The target is a SpoIIAA-like protein from Actinomycetota.

Target sequence: MLKRISGMPAGTFGFEAIGKVDDDDVEDTVAPVLRNHIAQGGKVRVLYLLGPRMRKYEADAFGEKVRSVAHHPSAYEKVAVVTDEEWLRPALRVLSVLAPGQIRGFPVSALDAAKSWVSEGFEERGRPLTTP

Starting nanobody, numbered sequentially along its chain: DVQLVESGGGLVQAGGSLRLSCAASGFTSDFSIMYWGRQAPGKGREWVSGILVSFDAKAYASSVKGRFTISRDNAKNTLYLQMNNLKPEDTALYYCAKLDWSKKGAKLYWGQGTQVTVSS

The predicted pose of the binder on its target:
């Protein structure tokens, strides 16, 4: 299942993988929250903790998240993936090219650094930046 | 049967070029990540370059960016690594890998590797 993390920094969402994660977990838990935020004009800043409580992440659920980012990169501002899974780290390097500077992997020991990174540069709506 | 077979390695002078190939067979999905890794003698494995097959997304390690180019021929189901301006520190066993998640669970497949030796 995917469980919402409490105590996330302002402007960010967090989800922890616990046990088995499947398509229904993504569609029932994560998608409604992010879709509602986007519908209100927000950009997504999200952290996924794929930590020691996770036993399995189903390929269909993982593939749907990759597809969502690849098709809608403008909806995402920052995506932090916190994991010690060795197979996932090379995948994140390739995926970060779809959204430069928007996707980053962290080891589980660096969860606090991931929370800090995903909240970096968060500003109130409507304040333009002065340079490119 | 799933197979990855690398070729194109060899001995080359510093500053030279090589093109590696990885023939993939037994796969049915276009939606995957393929990449090149390398392992130098006495060192751990190092990620070199990767591609998301269904999208135009290519990534490179900082040590090879601007010198190496990853590409794929979809019709031949073959991954390539064009290596230019080779340096002695590029000497390693180069292997291709495929992360496939279109089947039950994410699964990583490896080839046997092809040796690249760069003389100074």
């Amino acid at each position: 299942m995917l469980k919402r993390i409490s105590g996330m920094p302002a402007g960010t969402f967090g989800f922890e993988a616990i046990g088995k994660v499947d398509d229904d977990d993504v569609e029932d838990t994560v998608a409604p929250v992010l879709r509602n935020h986007i519908a209100q004009g927000g950009k997504v800043r999200v952290l996924y903790l794929l930590g020691p409580r996770m036993r399995k992440y189903e390929a269909d659920a993982f593939g749907e998240k990759v597809r969502s980012v690849a098709h809608h990169p403008s909806a995402y501002e920052k995506v932090a993936v916190v994991t010690d899974e060795e197979w996932l780290r090379p995948a994140l390097r390739v995926l970060s090219v779809l959204a430069p500077g928007q996707i980053r992997g962290f080891p589980v020991s660096a969860l606090d650094a991931a929370k800090s990174w995903v909240s970096e540069g968060f500003e109130e709506r409507g304040r333009p930046l002065t340079t490119p | 049967d799933v197979q990855l077979v690398e070729s194109g390695g060899g001995l080359v002078q510093a500053g030279g070029s090589l093109r590696l190939s990885c023939a993939a067979s037994g796969f049915t999905s276009d939606f995957s990540i393929m990449y090149w890794g390398r392992q130098a003698p006495g060192k751990g494995r190092e990620w070199v370059s990767g591609i998301l097959v269904s999208f135009d997304a290519k990534a490179y390690a900082s040590s090879v960016k601007g010198r190496f180019t990853i590409s794929r021929d979809n019709a031949k189901n073959t991954l390539y690594l064009q290596m230019n301006n080779l340096k002695p520190e590029d000497t390693a066993l180069y292997y291709c890998a495929k992360l496939d998640w279109s089947k039950k669970g994410a699964k990583l497949y490896w080839g046997q590797g092809t040796q690249v030796t760069v003389s100074s």

All structures and binding effects described here are computed predictions, not experimental findings.

Is binding preserved when the binder's phenylalanine 31 is mutated to glutamate? The prediction is essentially unchanged. This CDR1 mutation trades an aromatic ring for a negative charge, but neither version can be placed reliably on the target. The starting design remains the current lead.

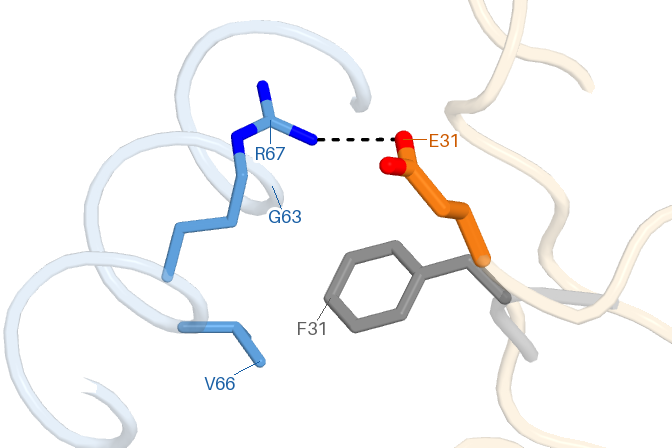
Binder phenylalanine 31 (gray) to glutamate (orange), with target Gly63, Val66 and Arg67 (blue). Dashes in these pictures mark polar contacts in a single prediction; the text follows the consensus of the predictions, so the two can differ.

Does mutating tyrosine 35 to serine compromise binding? Yes, predicted binding is weaker, and the candidate is dropped. Serine keeps a hydroxyl in CDR1 but gives up the ring. With both poses uncertain, no contact explains the loss.

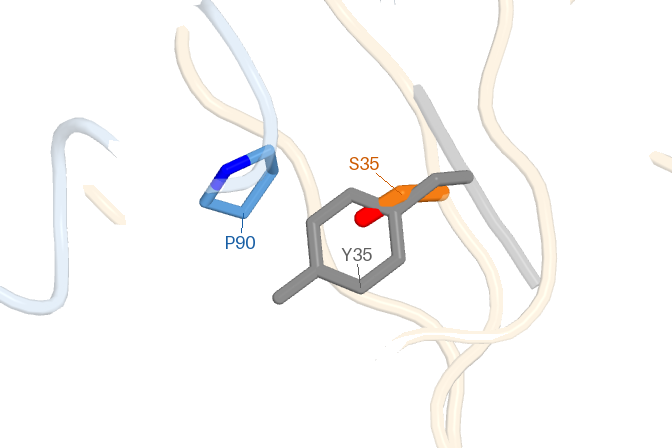
Tyrosine 35 to serine, with target Pro90.

Does alanine 59 to tyrosine in the binder's CDR2 improve or worsen binding? It is predicted to worsen it, so alanine stays. The added bulk may be hard to fit, but there is no dependable pose to check.

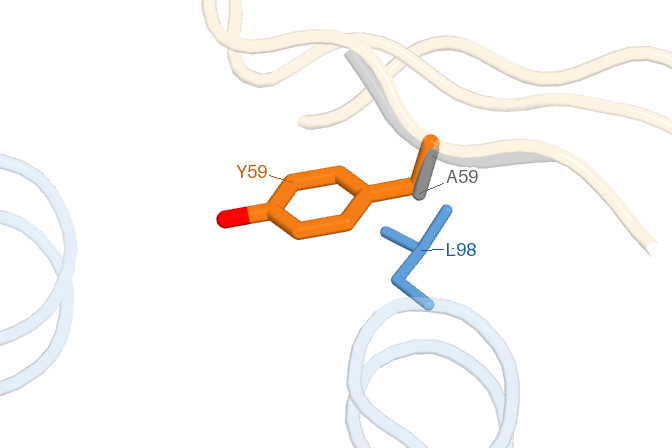
Binder alanine 59 to tyrosine, with target Leu98 and the old binder laid onto the new pose.

Is binding preserved with phenylalanine 55 to tyrosine? Preserved and greatly improved, in the prediction. The nanobody now has a well-defined pose, with Tyr55 of CDR2 resting against target Ala70, His71 and Leu98. Only a hydroxyl is added, which suggests that this partly polar patch suits a ring with a polar tip. This candidate becomes the current lead.

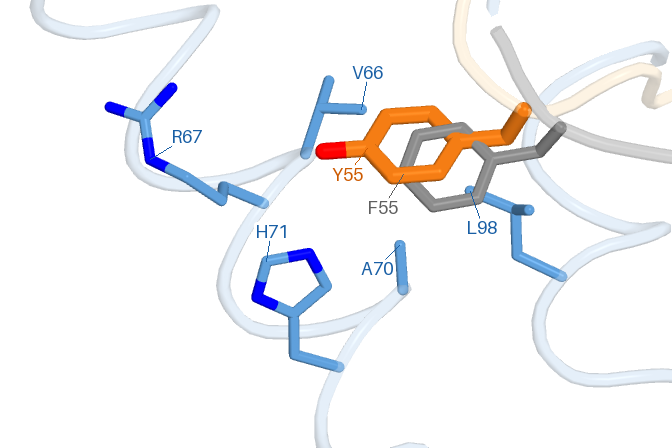
Phenylalanine 55 to tyrosine, with target Val66, Arg67, Ala70, His71 and Leu98.

Do phenylalanine 31 to isoleucine and serine 102 to glycine together compromise binding? They don't; they are predicted to strengthen it, and both are carried forward. Ile31 keeps the old ring's contacts with target Phe62 and Gly63 but not Val66, while binder Ile33 and Leu99 gain contact with Phe62. Position 102, in CDR3, has no stable contact before or after. A smaller side chain or a more flexible loop may let the binder settle around Phe62, but the two effects cannot be separated.

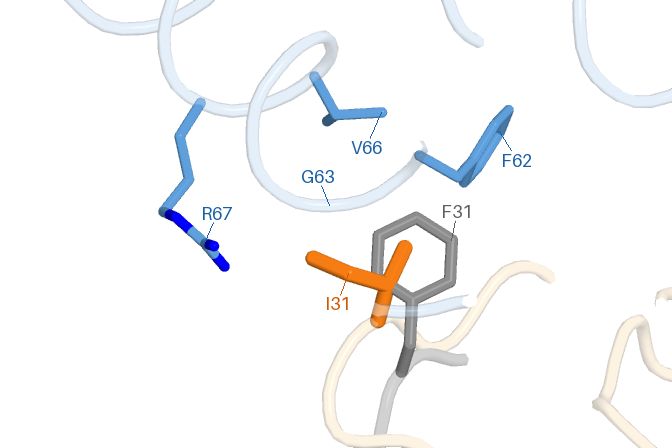
Phenylalanine 31 to isoleucine, with target Phe62, Gly63, Val66 and Arg67.

Can you tell whether isoleucine 51 to tryptophan improves or worsens binding? Neither; the prediction looks neutral. Both residues only graze target Val94 from CDR2. Binder Tyr55 picks up target Val66 while binder Leu52 lets go of target Leu98, perhaps an even trade. The current lead stands.

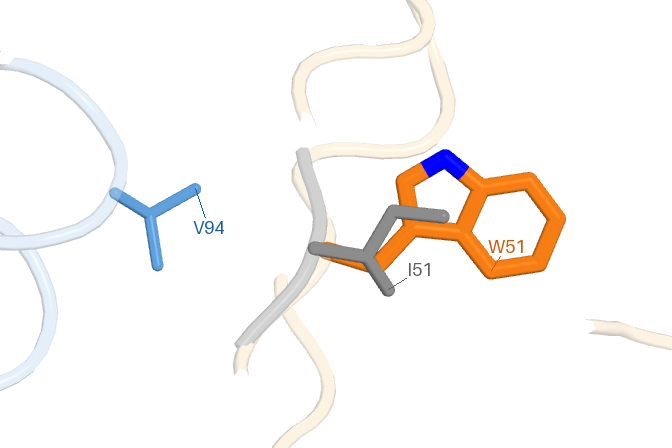
Isoleucine 51 to tryptophan, with target Val94.

Does binding hold up with isoleucine 33 to phenylalanine? It holds and is predicted to improve. From CDR1, isoleucine reaches target Phe62 and Val94; phenylalanine keeps both and adds Val66, Ala91 and Leu95. The larger ring probably fills the nonpolar space between these helical stretches more completely. Binder Ala59 also gains target Val94, though binder Leu52 loses target Leu98. This candidate is now the current lead.

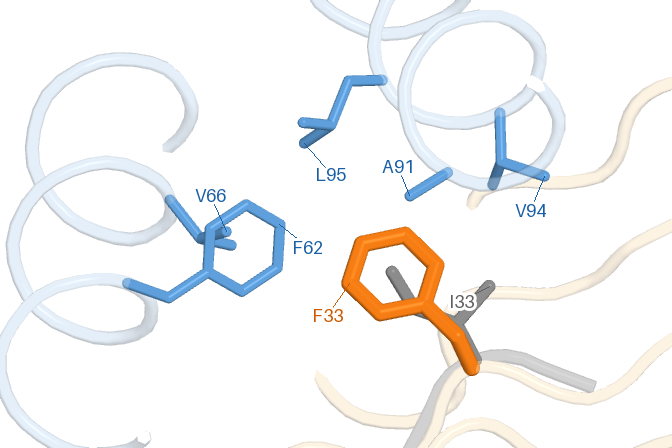
Isoleucine 33 to phenylalanine, with target Phe62, Val66, Ala91, Val94 and Leu95.

Does leucine 108 to glycine compromise binding? Yes, predicted binding falls sharply. Leu108 in CDR3 lies against target Trp87, and with glycine the pose becomes uncertain. Removing the side chain probably uncovers the tryptophan ring and may also loosen the binder's loop. Leucine is kept.

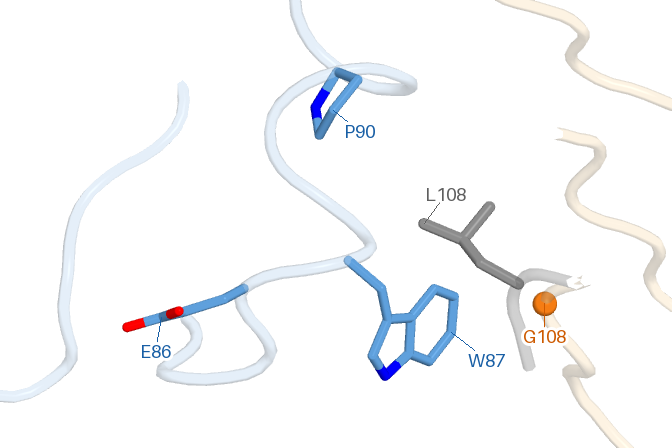
Leucine 108 to glycine, with target Glu86, Trp87 and Pro90.

Does pairing tyrosine 35 to tryptophan with alanine 106 to isoleucine improve or worsen binding? It worsens predicted binding greatly, and neither mutation is kept. Trp35 still meets target Pro90 but lacks tyrosine's hydrogen bond to the backbone of target Ala91. In CDR3, Ile106 keeps alanine's contact with target Trp87 and adds target Tyr57, Ala59 and Phe62.

Elsewhere, binder Ile31 shifts from target Phe62 and Gly63 to Arg67, binder Trp101 gains target Gly63 and Val66, and binder Tyr55 loses target Leu98. The missing hydrogen bond, crowding or both could be responsible. New contacts need not mean a better fit.

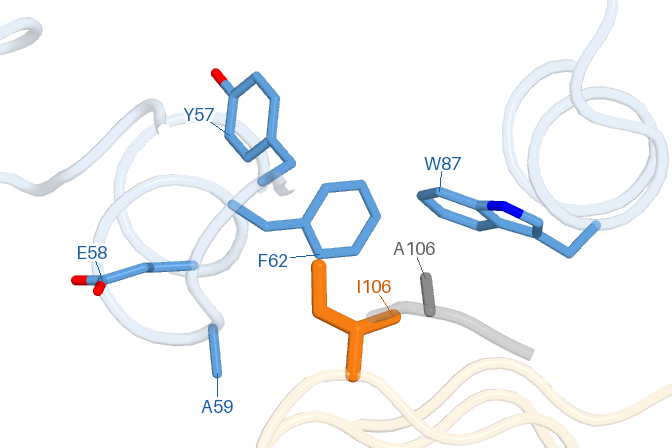
Alanine 106 to isoleucine, with target Tyr57, Glu58, Ala59, Phe62 and Trp87.

Is binding preserved with isoleucine 51 to glutamate? Yes, it is predicted to be essentially preserved. Like isoleucine, glutamate only brushes target Val94, so its charge probably stays clear of the nonpolar interface. The current lead is unchanged.

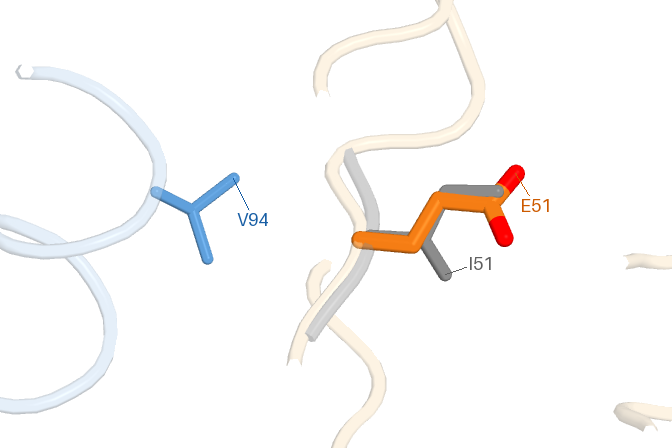
Isoleucine 51 to glutamate, with target Val94.

Would leucine 99 to tryptophan compromise binding? Yes, severely, according to the prediction. Leu99 in CDR3 sits against target Trp87, whereas the candidate has no reliable placement. The double ring may be the wrong size or shape for that space, and leucine stays.

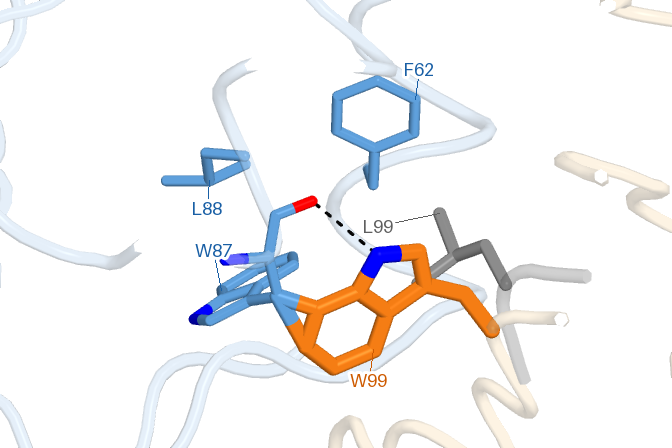
Leucine 99 to tryptophan, with target Phe62, Trp87 and Leu88.

Does phenylalanine 33 to tyrosine improve or worsen binding to the target? It is predicted to worsen it drastically, with no clear pose remaining. Phe33 is surrounded by target Phe62, Val66, Ala91, Val94 and Leu95. A hydroxyl there would likely be cramped or buried without a hydrogen-bond partner. Phenylalanine is retained.

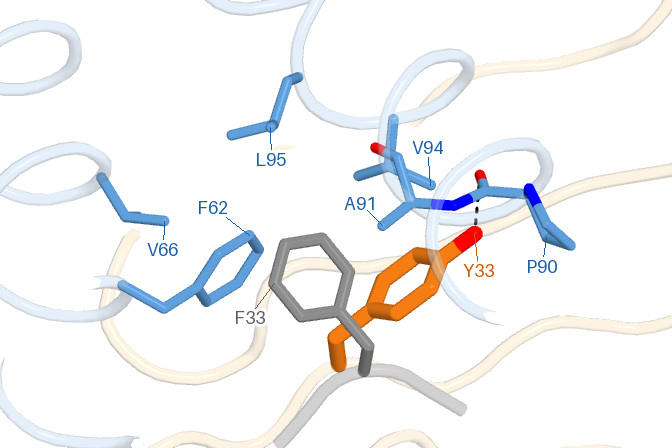
Phenylalanine 33 to tyrosine, with target Phe62, Val66, Pro90, Ala91, Val94 and Leu95.

Is binding preserved when phenylalanine 33 to isoleucine is combined with tyrosine 55 to arginine? No, predicted binding is greatly reduced, and the pose is uncertain. The candidate gives up both the Phe33 ring and Tyr55, which in the current lead touches target Arg67, Ala70, His71 and Leu98 and hydrogen-bonds to His71. An earlier lead holds its pose with Ile33, so the loss of the pose points to the arginine, perhaps through poorer packing or repulsion from target Arg67. Neither mutation is kept.

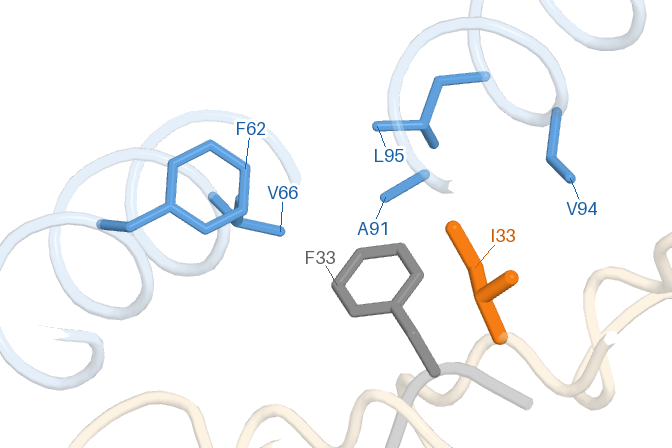
Phenylalanine 33 to isoleucine, with target Phe62, Val66, Ala91, Val94 and Leu95.

Does isoleucine 51 to valine compromise binding? No, predicted binding is about the same, and the current lead stands. Contact with target Val94 remains marginal. Large, charged and smaller replacements all fare alike, suggesting that this side chain contributes little to the interface.

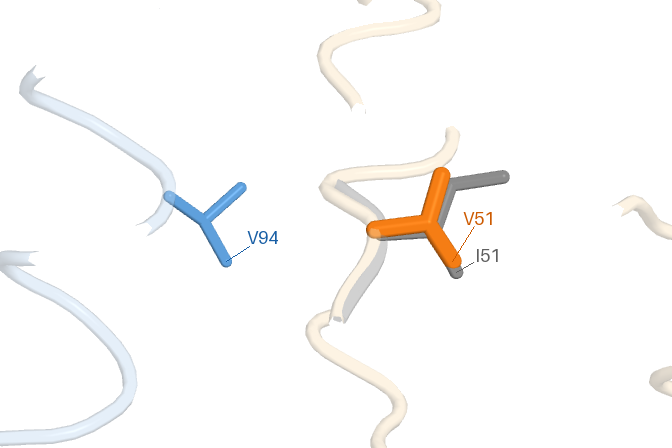
Isoleucine 51 to valine, with target Val94.

Can you tell whether leucine 99 to arginine improves or worsens binding? It is expected to worsen it greatly. Leucine's packing against target Trp87 gives way to an unresolved pose, and the candidate is dropped. Arginine and tryptophan are both larger than leucine, so limited room could explain both results, with charge a possible further cost here.

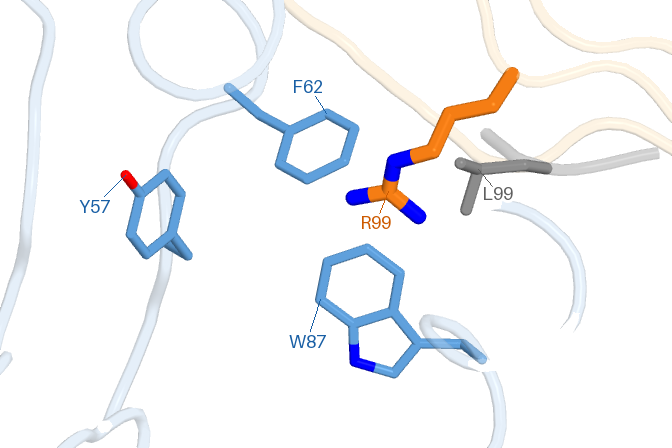
Leucine 99 to arginine, with target Tyr57, Phe62 and Trp87.

Is binding preserved with isoleucine 31 to phenylalanine plus glycine 50 to methionine? No, it is predicted to drop steeply, leaving no trustworthy pose, and neither mutation is kept. Ile31 contacts target Phe62 and Gly63, while Gly50 in CDR2 just skims target Val94. Methionine may not fit where glycine does, or Phe31 may crowd the binder's Phe33; this pairing cannot tell us which.

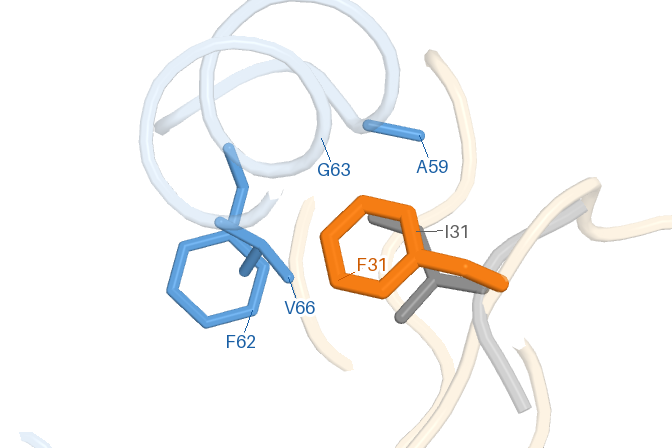
Isoleucine 31 to phenylalanine, with target Ala59, Phe62, Gly63 and Val66 and the candidate laid onto the earlier design's pose.

The best design overall carries phenylalanine 31 to isoleucine, isoleucine 33 to phenylalanine, phenylalanine 55 to tyrosine and serine 102 to glycine. Its interface is confidently modelled, and it is predicted to bind far better than the start.

Its sequence: DVQLVESGGGLVQAGGSLRLSCAASGFTSDISFMYWGRQAPGKGREWVSGILVSYDAKAYASSVKGRFTISRDNAKNTLYLQMNNLKPEDTALYYCAKLDWGKKGAKLYWGQGTQVTVSS

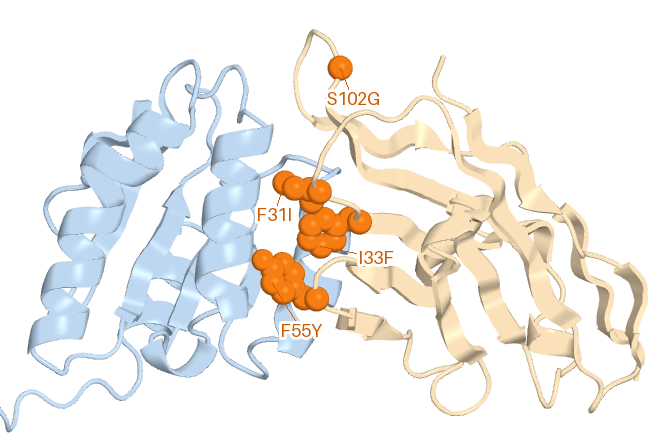
The whole final complex, with the target in pale blue, the binder in pale orange and side chains that differ from the start as orange spheres.

Against this target, the predictions favor a largely nonpolar surface with carefully placed hydrogen bonds. Binder position 33 does best with phenylalanine, which fits among target Phe62, Val66, Ala91, Val94 and Leu95. Tyrosine is favored at 55, where it bonds to target His71, and at 35, where it meets target Pro90 and bonds to the Ala91 backbone. Leucines at 99 and 108, with Ala106, cover target Trp87, and Ile31 lies against target Phe62 and Gly63.

Binder Trp101 bonds to the backbone of target Tyr57 and rests on target Glu58, Ala59 and Phe62. Framework Trp47 meets target Arg93, and binder Ala57 meets target Val97 and Leu98. These three binder positions are untested by mutation.

The predictions argue against a hydroxyl on the ring at binder position 33, serine at 35, arginine at 55, larger residues at 99 and glycine at 108. Extra bulk at 35, 50, 59 or 106 also looks risky, though that evidence comes from paired mutations or uncertain poses. Position 51 accepts varied side chains but offers no predicted gain.